Interviewer: The target is an antibiotic biosynthesis monooxygenase from the Terrabacteria group, with this sequence: MGFRRAPLNDLYTHGRWVVKEGAQEKLRAAWQEFAEWTSENVPGAIPGQARLLEDLDDPRVFYSFGPWESLEAIAAWRANPGFQERIGRIREVLDSVETHTLRTVVAR

The starting design is a nanobody of 116 residues: QVQLQESGGGLVQAGGSLRLSCAASGNIRSITASGWYRQAPGKEREFVAGIQGGVTFYADSVKGRFTISRDNAKNTVYLQMNSLKPEDTAVYYCAALGRYSLLAYWGQGTQVTVSS

The two are predicted to dock like this:
Amino acid sequence: MGFRRAPLNDLYTHGRWVVKEGAQEKLRAAWQEFAEWTSENVPGAIPGQARLLEDLDDPRVFYSFGPWESLEAIAAWRANPGFQERIGRIREVLDSVETHTLRTVVAR
Amino acid sequence: QVQLQESGGGLVQAGGSLRLSCAASGNIRSITASGWYRQAPGKEREFVAGIQGGVTFYADSVKGRFTISRDNAKNTVYLQMNSLKPEDTAVYYCAALGRYSLLAYWGQGTQVTVSS
Repeated sequence: MGFRRAPLNDLYTHGRWVVKEGAQEKLRAAWQEFAEWTSENVPGAIPGQARLLEDLDDPRVFYSFGPWESLEAIAAWRANPGFQERIGRIREVLDSVETHTLRTVVAR
Repeated sequence: QVQLQESGGGLVQAGGSLRLSCAASGNIRSITASGWYRQAPGKEREFVAGIQGGVTFYADSVKGRFTISRDNAKNTVYLQMNSLKPEDTAVYYCAALGRYSLLAYWGQGTQVTVSS
């Protein structure tokens, strides 16, 4: 009856990750394992769409985005012992990290 | 460092109400989300209610009966529990999530017991 529209992801988590000097590959490998663990173990993670992106202007800075089904799923993820263990180890290779929980307000 | 202190637990008859409080201290500007979990004897800890910014969300088992809220002036998160049932009996834990640490911080827990 109308045009088909792709479902819109409403919620995202975002991270800005600043690695210690020379730790780029350590972050990439640890984040990949963390994302795989999340996809396999955390209800409400939307599979296949998480990204870790390199800042081309600053080689120590990375950005992550991942869509989620609900705020409950995000909260459960962050509180999960598996999350806490993995984040604890990832933080050892970071100078800093900052996270945000975001809702889509415009989409095409 | 964030410290959380719960209060307001106790014994109440079914149908009654209680209000739990969770006062936060330390680096409170680093908190991005807060919530309540509960654990009954012999069961896994389960999510009850959360607040992210001004947005609240609830487990299905408590929707319509429980309300989470935040008083920013007091750095305190509340759980108003109405129409309590024996099934709500548990230790209730306050949790907060760190924006810059990504760590979860937990209170010590407060016992809620709902009798018939």

How does it sit on the target?

Designer: The structures and binding changes are all computed for each variant, not measured. Numbering runs sequentially along each chain, without an antibody scheme.

The binder's CDR3 loop lies against a target strand, where binder R99 pairs backbone to backbone with target T99. Binder L102 sits among target W17, F83, I87, V97 and T99. CDR2 and the framework rest on the target's helical L71, E72, A75 and A79. Each mutation goes into the best design so far, called the template.

Interviewer: Take S to T at position 101. Would skipping it mean missing a better binder?

Designer: Yes, it is predicted to bind better, and it becomes the template. Both residues hydrogen-bond to target R91 through their backbone, so the contacts don't explain the gain. Threonine's branched side chain may help steady the loop.

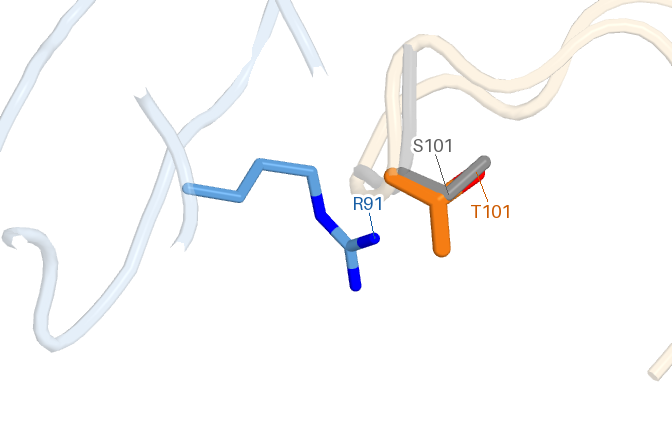
S to T at position 101 beside target R91, with the old side chain gray, the new one orange and the target blue. Dashes in these pictures mark polar contacts in a single prediction; a bond that most other predictions lack is treated as absent in the text.

Interviewer: Would T to Q at position 101 be expected to raise or lower binding?

Designer: Lower it sharply, by the prediction, so threonine stays. Glutamine only grazes target I87 and R91, and the backbone bond to R91 disappears. Binder L102 and A104 also lose their backbone bonds to target Q84, suggesting that the longer side chain unsettles this whole stretch.

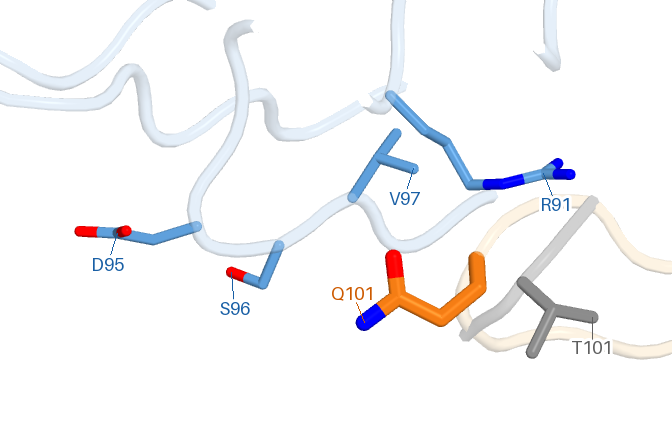
T to Q at position 101, with target R91, D95, S96 and V97.

Interviewer: Does Y to P at position 100 make this a better binder?

Designer: No, a far worse one in the prediction, and the template stands. Tyrosine rests against target E98, whereas the proline design cannot be placed reliably. Proline restricts the backbone and lacks an amide hydrogen, which might distort the loop beside the strand pairing.

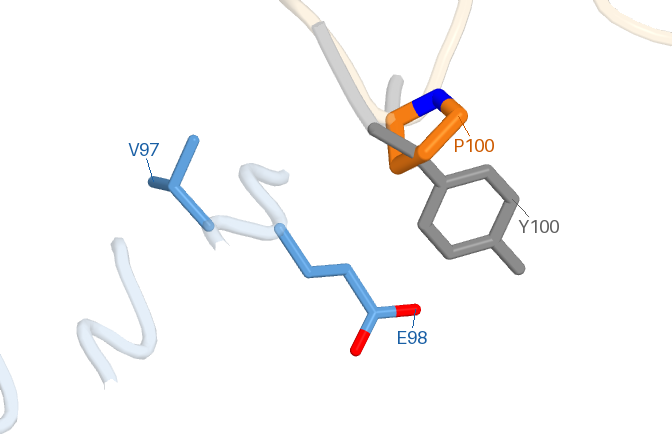
Y to P at position 100, with target V97 and E98.

Interviewer: Does L to V at position 102 weaken binding?

Designer: Yes, predicted binding is much weaker, so leucine stays. Valine still meets target F83, I87, V97 and T99, but misses W17, and its backbone bonds to R78 instead of Q84. Binder T101 also loses its bond to target R91, though some contacts appear elsewhere. The shorter side chain probably fills this largely hydrophobic pocket less well.

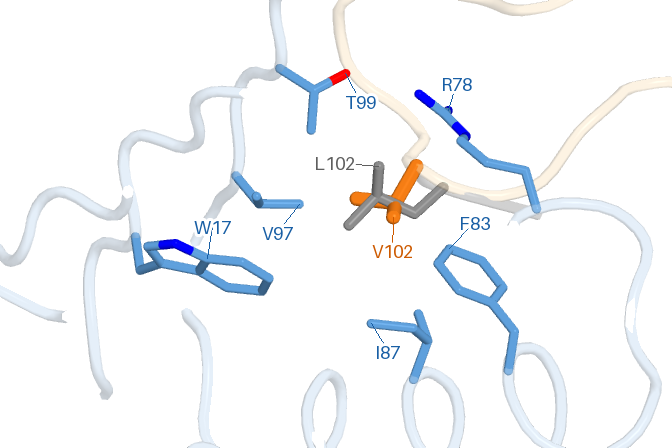
L to V at position 102, with target W17, R78, F83, I87, V97 and T99.

Interviewer: How does L to F at position 103 stack up against the template?

Designer: Behind it on predicted binding, so it is set aside. Either side chain lies against target R91. Binder G98 gains a backbone bond to target R78, but binder Y37 loses its bond to target A75 and its contact with A79. The bulkier ring may alter how the framework meets the helix.

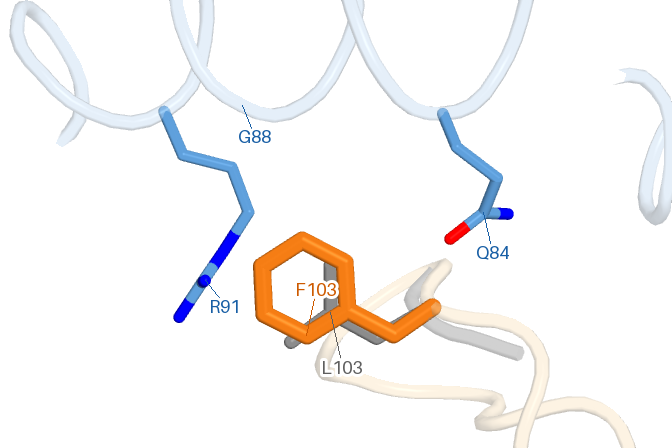
L to F at position 103, with target Q84, G88 and R91.

Interviewer: If I pass over Y to W at position 100, do I miss a better binder?

Designer: No, it is expected to bind about the same, and tyrosine stays. Both rings lean on target E98. Binder Q52 gains a hydrogen bond to target T101, while binder L102 loses touch with target W17. Either aromatic residue seems to serve here.

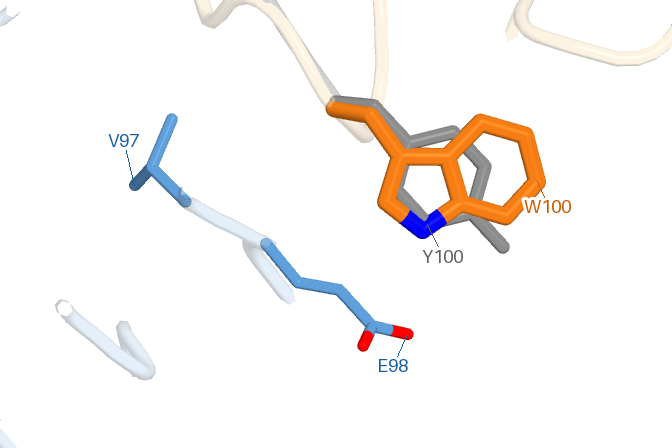
Y to W at position 100, with target V97 and E98.

Interviewer: Should L to F at position 97 raise or lower binding?

Designer: Raise it, according to the prediction, and this design becomes the template. Leucine contacts target R78, while phenylalanine reaches A79 as well. Binder Q52 also gains hydrogen bonds to target R78 and T101. A flat ring can lie along arginine, and may hold it where Q52 can reach.

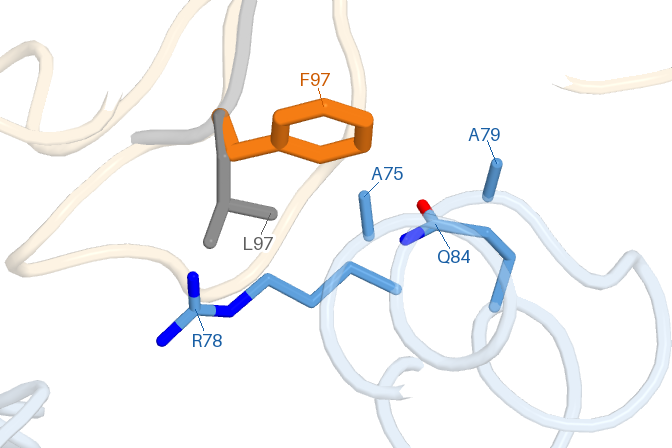
L to F at position 97, with target A75, R78, A79 and Q84.

Interviewer: Does L to Q at position 102 improve the binder?

Designer: No, its modelled binding is far worse, so leucine remains. Glutamine keeps the backbone bond to target Q84 and most pocket contacts but, like valine, misses target W17. Burying a polar amide among hydrophobic side chains probably adds a cost, since it must give up water.

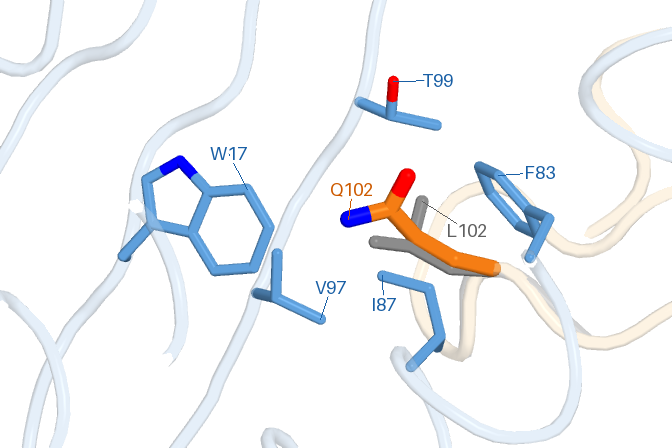
L to Q at position 102, with target W17, F83, I87, V97 and T99.

Interviewer: Is the binder weaker with Q to W at position 52?

Designer: Yes, it is predicted to be weaker, and the template keeps glutamine. Glutamine touches target L71 and hydrogen-bonds to target R78 and T101. Tryptophan still bonds to that threonine and meets target I74 and A75, but gives up L71 and the R78 bond. The new packing apparently fails to compensate.

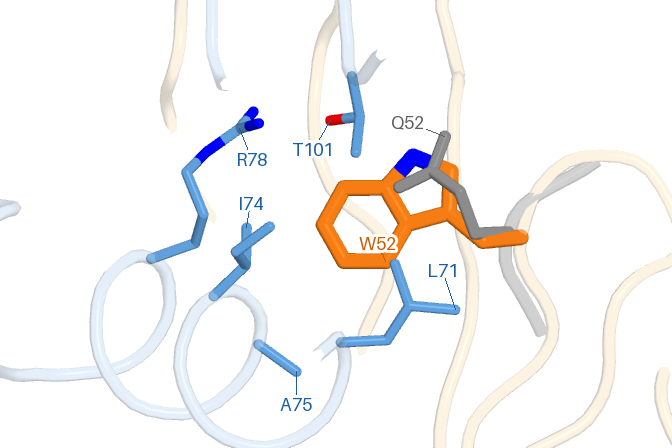
Q to W at position 52, with target L71, I74, A75, R78 and T101.

Interviewer: How does R to L at position 99 compare with the template?

Designer: It falls behind in computed binding, so arginine stays. The backbone pairing with target T99 survives. Leucine, however, cannot make arginine's side-chain hydrogen bonds to target H100 and the T99 backbone, and the contact with target E98 goes too. This strand seems to prefer a polar partner.

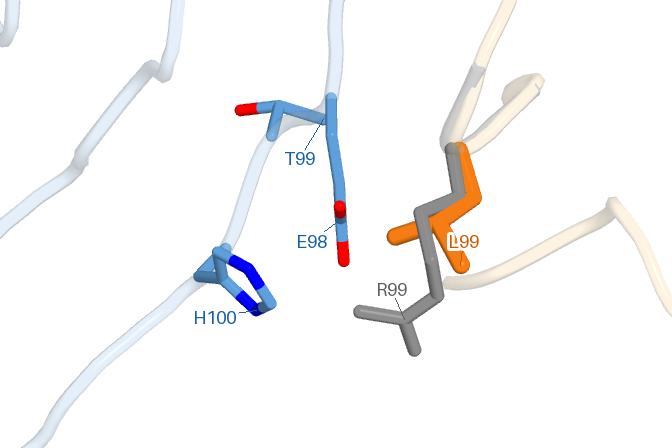
R to L at position 99, with target E98, T99 and H100.

Interviewer: Would leaving out A to V at position 33 cost me a better binder?

Designer: No, predicted binding is about the same, and alanine stays. Either residue at this CDR1 position only brushes target R78. Binder Q52 loses its bond to that arginine and binder L102 its contact with target F83, so a lost contact doesn't always change the outcome.

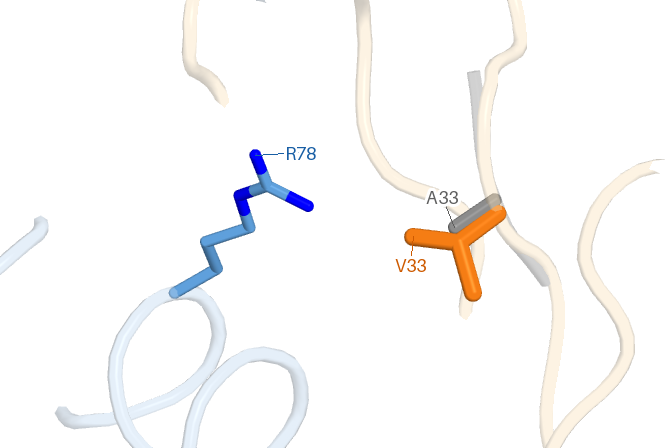
A to V at position 33, with target R78.

Interviewer: Which way is A to M at position 104 expected to move binding?

Designer: Upward, in the prediction, and the mutation joins the template. Alanine touches target Q84 and bonds to it through the backbone. Methionine keeps that bond and lays its side chain against target R78 and A79, although binder L102 loses contact with target F83. A long, flexible, nonpolar side chain plausibly covers helix surface that alanine cannot reach.

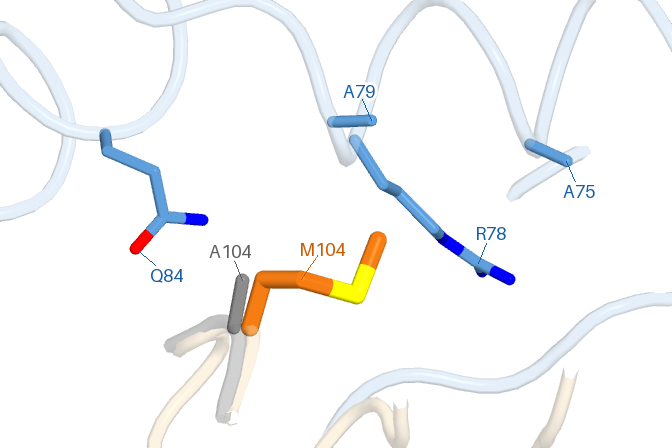
A to M at position 104, with target A75, R78, A79 and Q84.

Interviewer: Does R to H at position 99 give a better binder?

Designer: No, a worse one as modelled, so arginine remains. Histidine preserves the bonds to the backbone of target T99, but touches H100 without a hydrogen bond and loses E98. Leucine shares those losses, which suggests that arginine's reach matters, perhaps along with its positive charge near the glutamate.

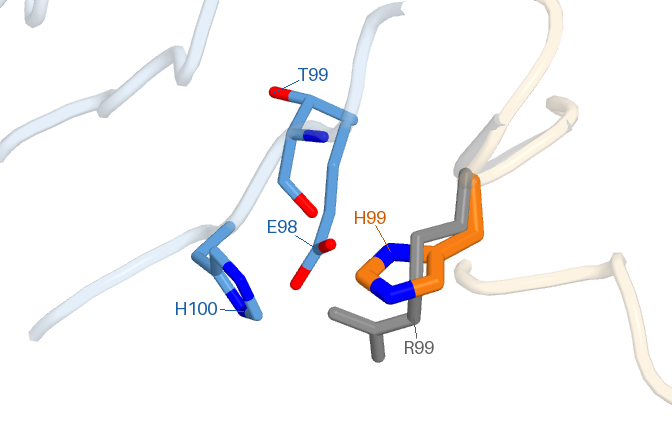
R to H at position 99, with target E98, T99 and H100.

Interviewer: Can you tell me whether T to D at position 101 makes a weaker binder?

Designer: Not weaker, just equivalent in the prediction, so threonine stays. Aspartate keeps the backbone bond to target R91, with no salt bridge despite its negative charge, and binder L102 regains target F83. Being shorter than glutamine may let it fit without disturbing the loop.

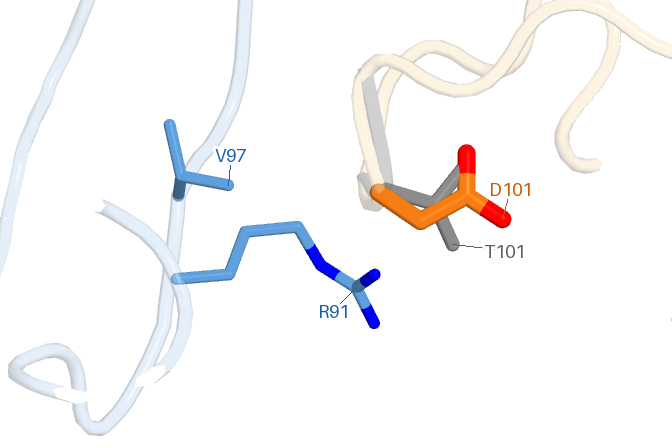
T to D at position 101, with target R91 and V97.

Interviewer: Where does G to F at position 98 stand against the template?

Designer: Roughly level on predicted binding, and glycine is retained. Glycine scarcely meets target T99, and phenylalanine finds no consistent partner on the target. There appears to be room for the ring, but little for it to do.

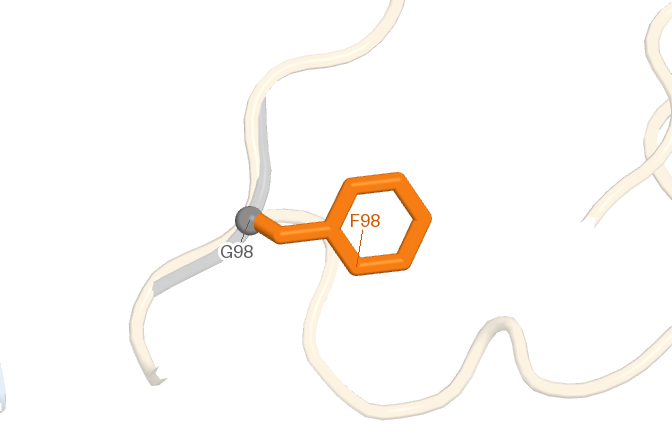
G to F at position 98, with no target residue near enough to be drawn.

Interviewer: Suppose I omit Q to N at position 52. Am I missing a better binder?

Designer: No, predicted binding drops steeply, so glutamine stays. Asparagine loses the bonds to target R78 and T101, instead bonding to the A75 backbone and touching A79. The whole binder shifts: its Y37 trades target A75 and A79 for Q84, and its F47 trades target E72 for P81. The same amide, one carbon shorter, seems unable to bridge the original partners.

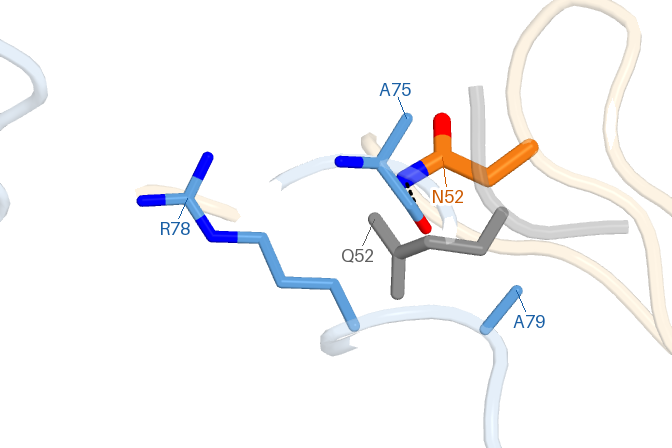
Q to N at position 52, with the old binder laid onto the new pose beside target A75, R78 and A79.

Interviewer: Would Q to E at position 52 raise or lower binding?

Designer: Neither, as far as the prediction goes, and the template is unchanged. Glutamate has glutamine's length, keeps the contact with target L71 and the bond to target T101, and forms a salt bridge with target R78. The cost of partly burying a charge may offset that attraction.

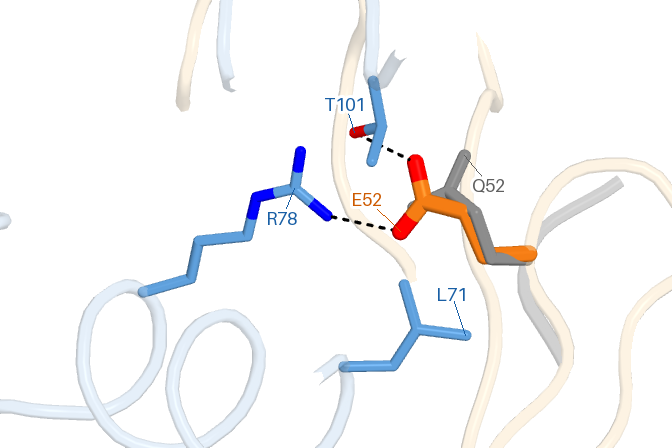
Q to E at position 52, with target L71, R78 and T101.

Interviewer: Is the binder any better with Q to Y at position 52?

Designer: No, it is predicted to be worse, so glutamine remains. Tyrosine still touches target L71 and T101 and bonds to R78, but loses the hydrogen bond to the threonine. Only glutamine and glutamate bond to both partners, which may be why they fare best here.

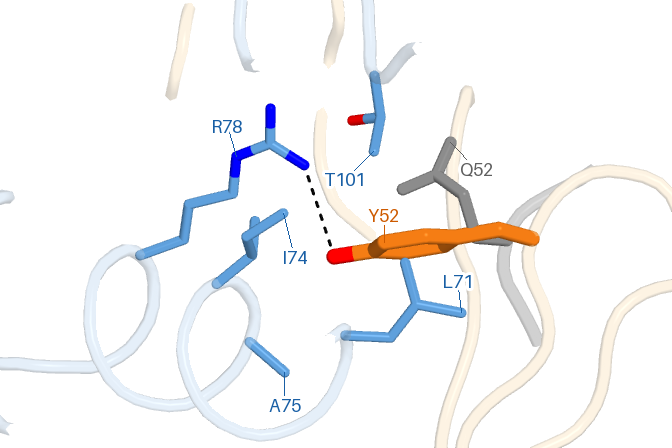
Q to Y at position 52, with target L71, I74, A75, R78 and T101.

Interviewer: Does A to L at position 59 make binding weaker?

Designer: No, computed binding is equivalent, and alanine stays. Alanine makes only glancing contact with target E72, and leucine has no lasting contact at all. The position probably lies too far toward the rim to matter much.

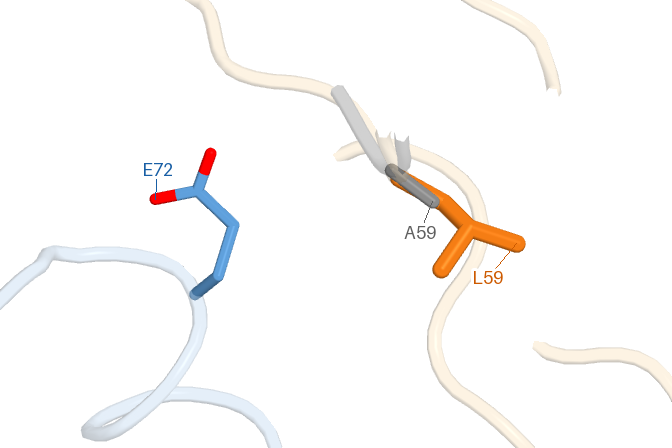
A to L at position 59, with target E72.

Interviewer: Which design is best overall?

Designer: The one combining S to T at position 101, L to F at position 97 and A to M at position 104: QVQLQESGGGLVQAGGSLRLSCAASGNIRSITASGWYRQAPGKEREFVAGIQGGVTFYADSVKGRFTISRDNAKNTVYLQMNSLKPEDTAVYYCAAFGRYTLLMYWGQGTQVTVSS

It is predicted to bind far better than the starting design, with a confidently modelled interface.

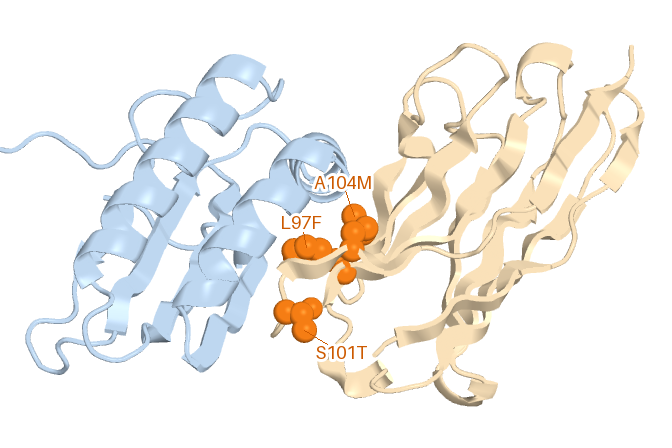
The final complex, with the target pale blue, the binder pale orange and the side chains that differ from the start as orange spheres.

Interviewer: What does this target want from a binder?

Designer: The predictions favor large nonpolar side chains around target R78. In the final design, binder F97 covers target R78 and F83, and binder M104 covers target R78 and A79. They also favor leucine at binder position 102, reaching target W17, and arginine at 99, bonding along the target strand. Position 52 does best with glutamine or glutamate, bridging target R78 and T101.

In support, they favor an aromatic residue at binder position 100, threonine or aspartate at 101 and leucine at 103, with the loop's backbone bonds to target Q84 and R91 intact. Binder Y37, F47, V55, F57 and W106 line the target helix, though no mutation tests them.

Extra bulk at binder positions 33, 59 and 98 brings no expected gain. The predictions argue against proline at 100, glutamine at 101, a shorter or polar residue at 102, phenylalanine at 103, leucine or histidine at 99, and a shorter or aromatic side chain at 52.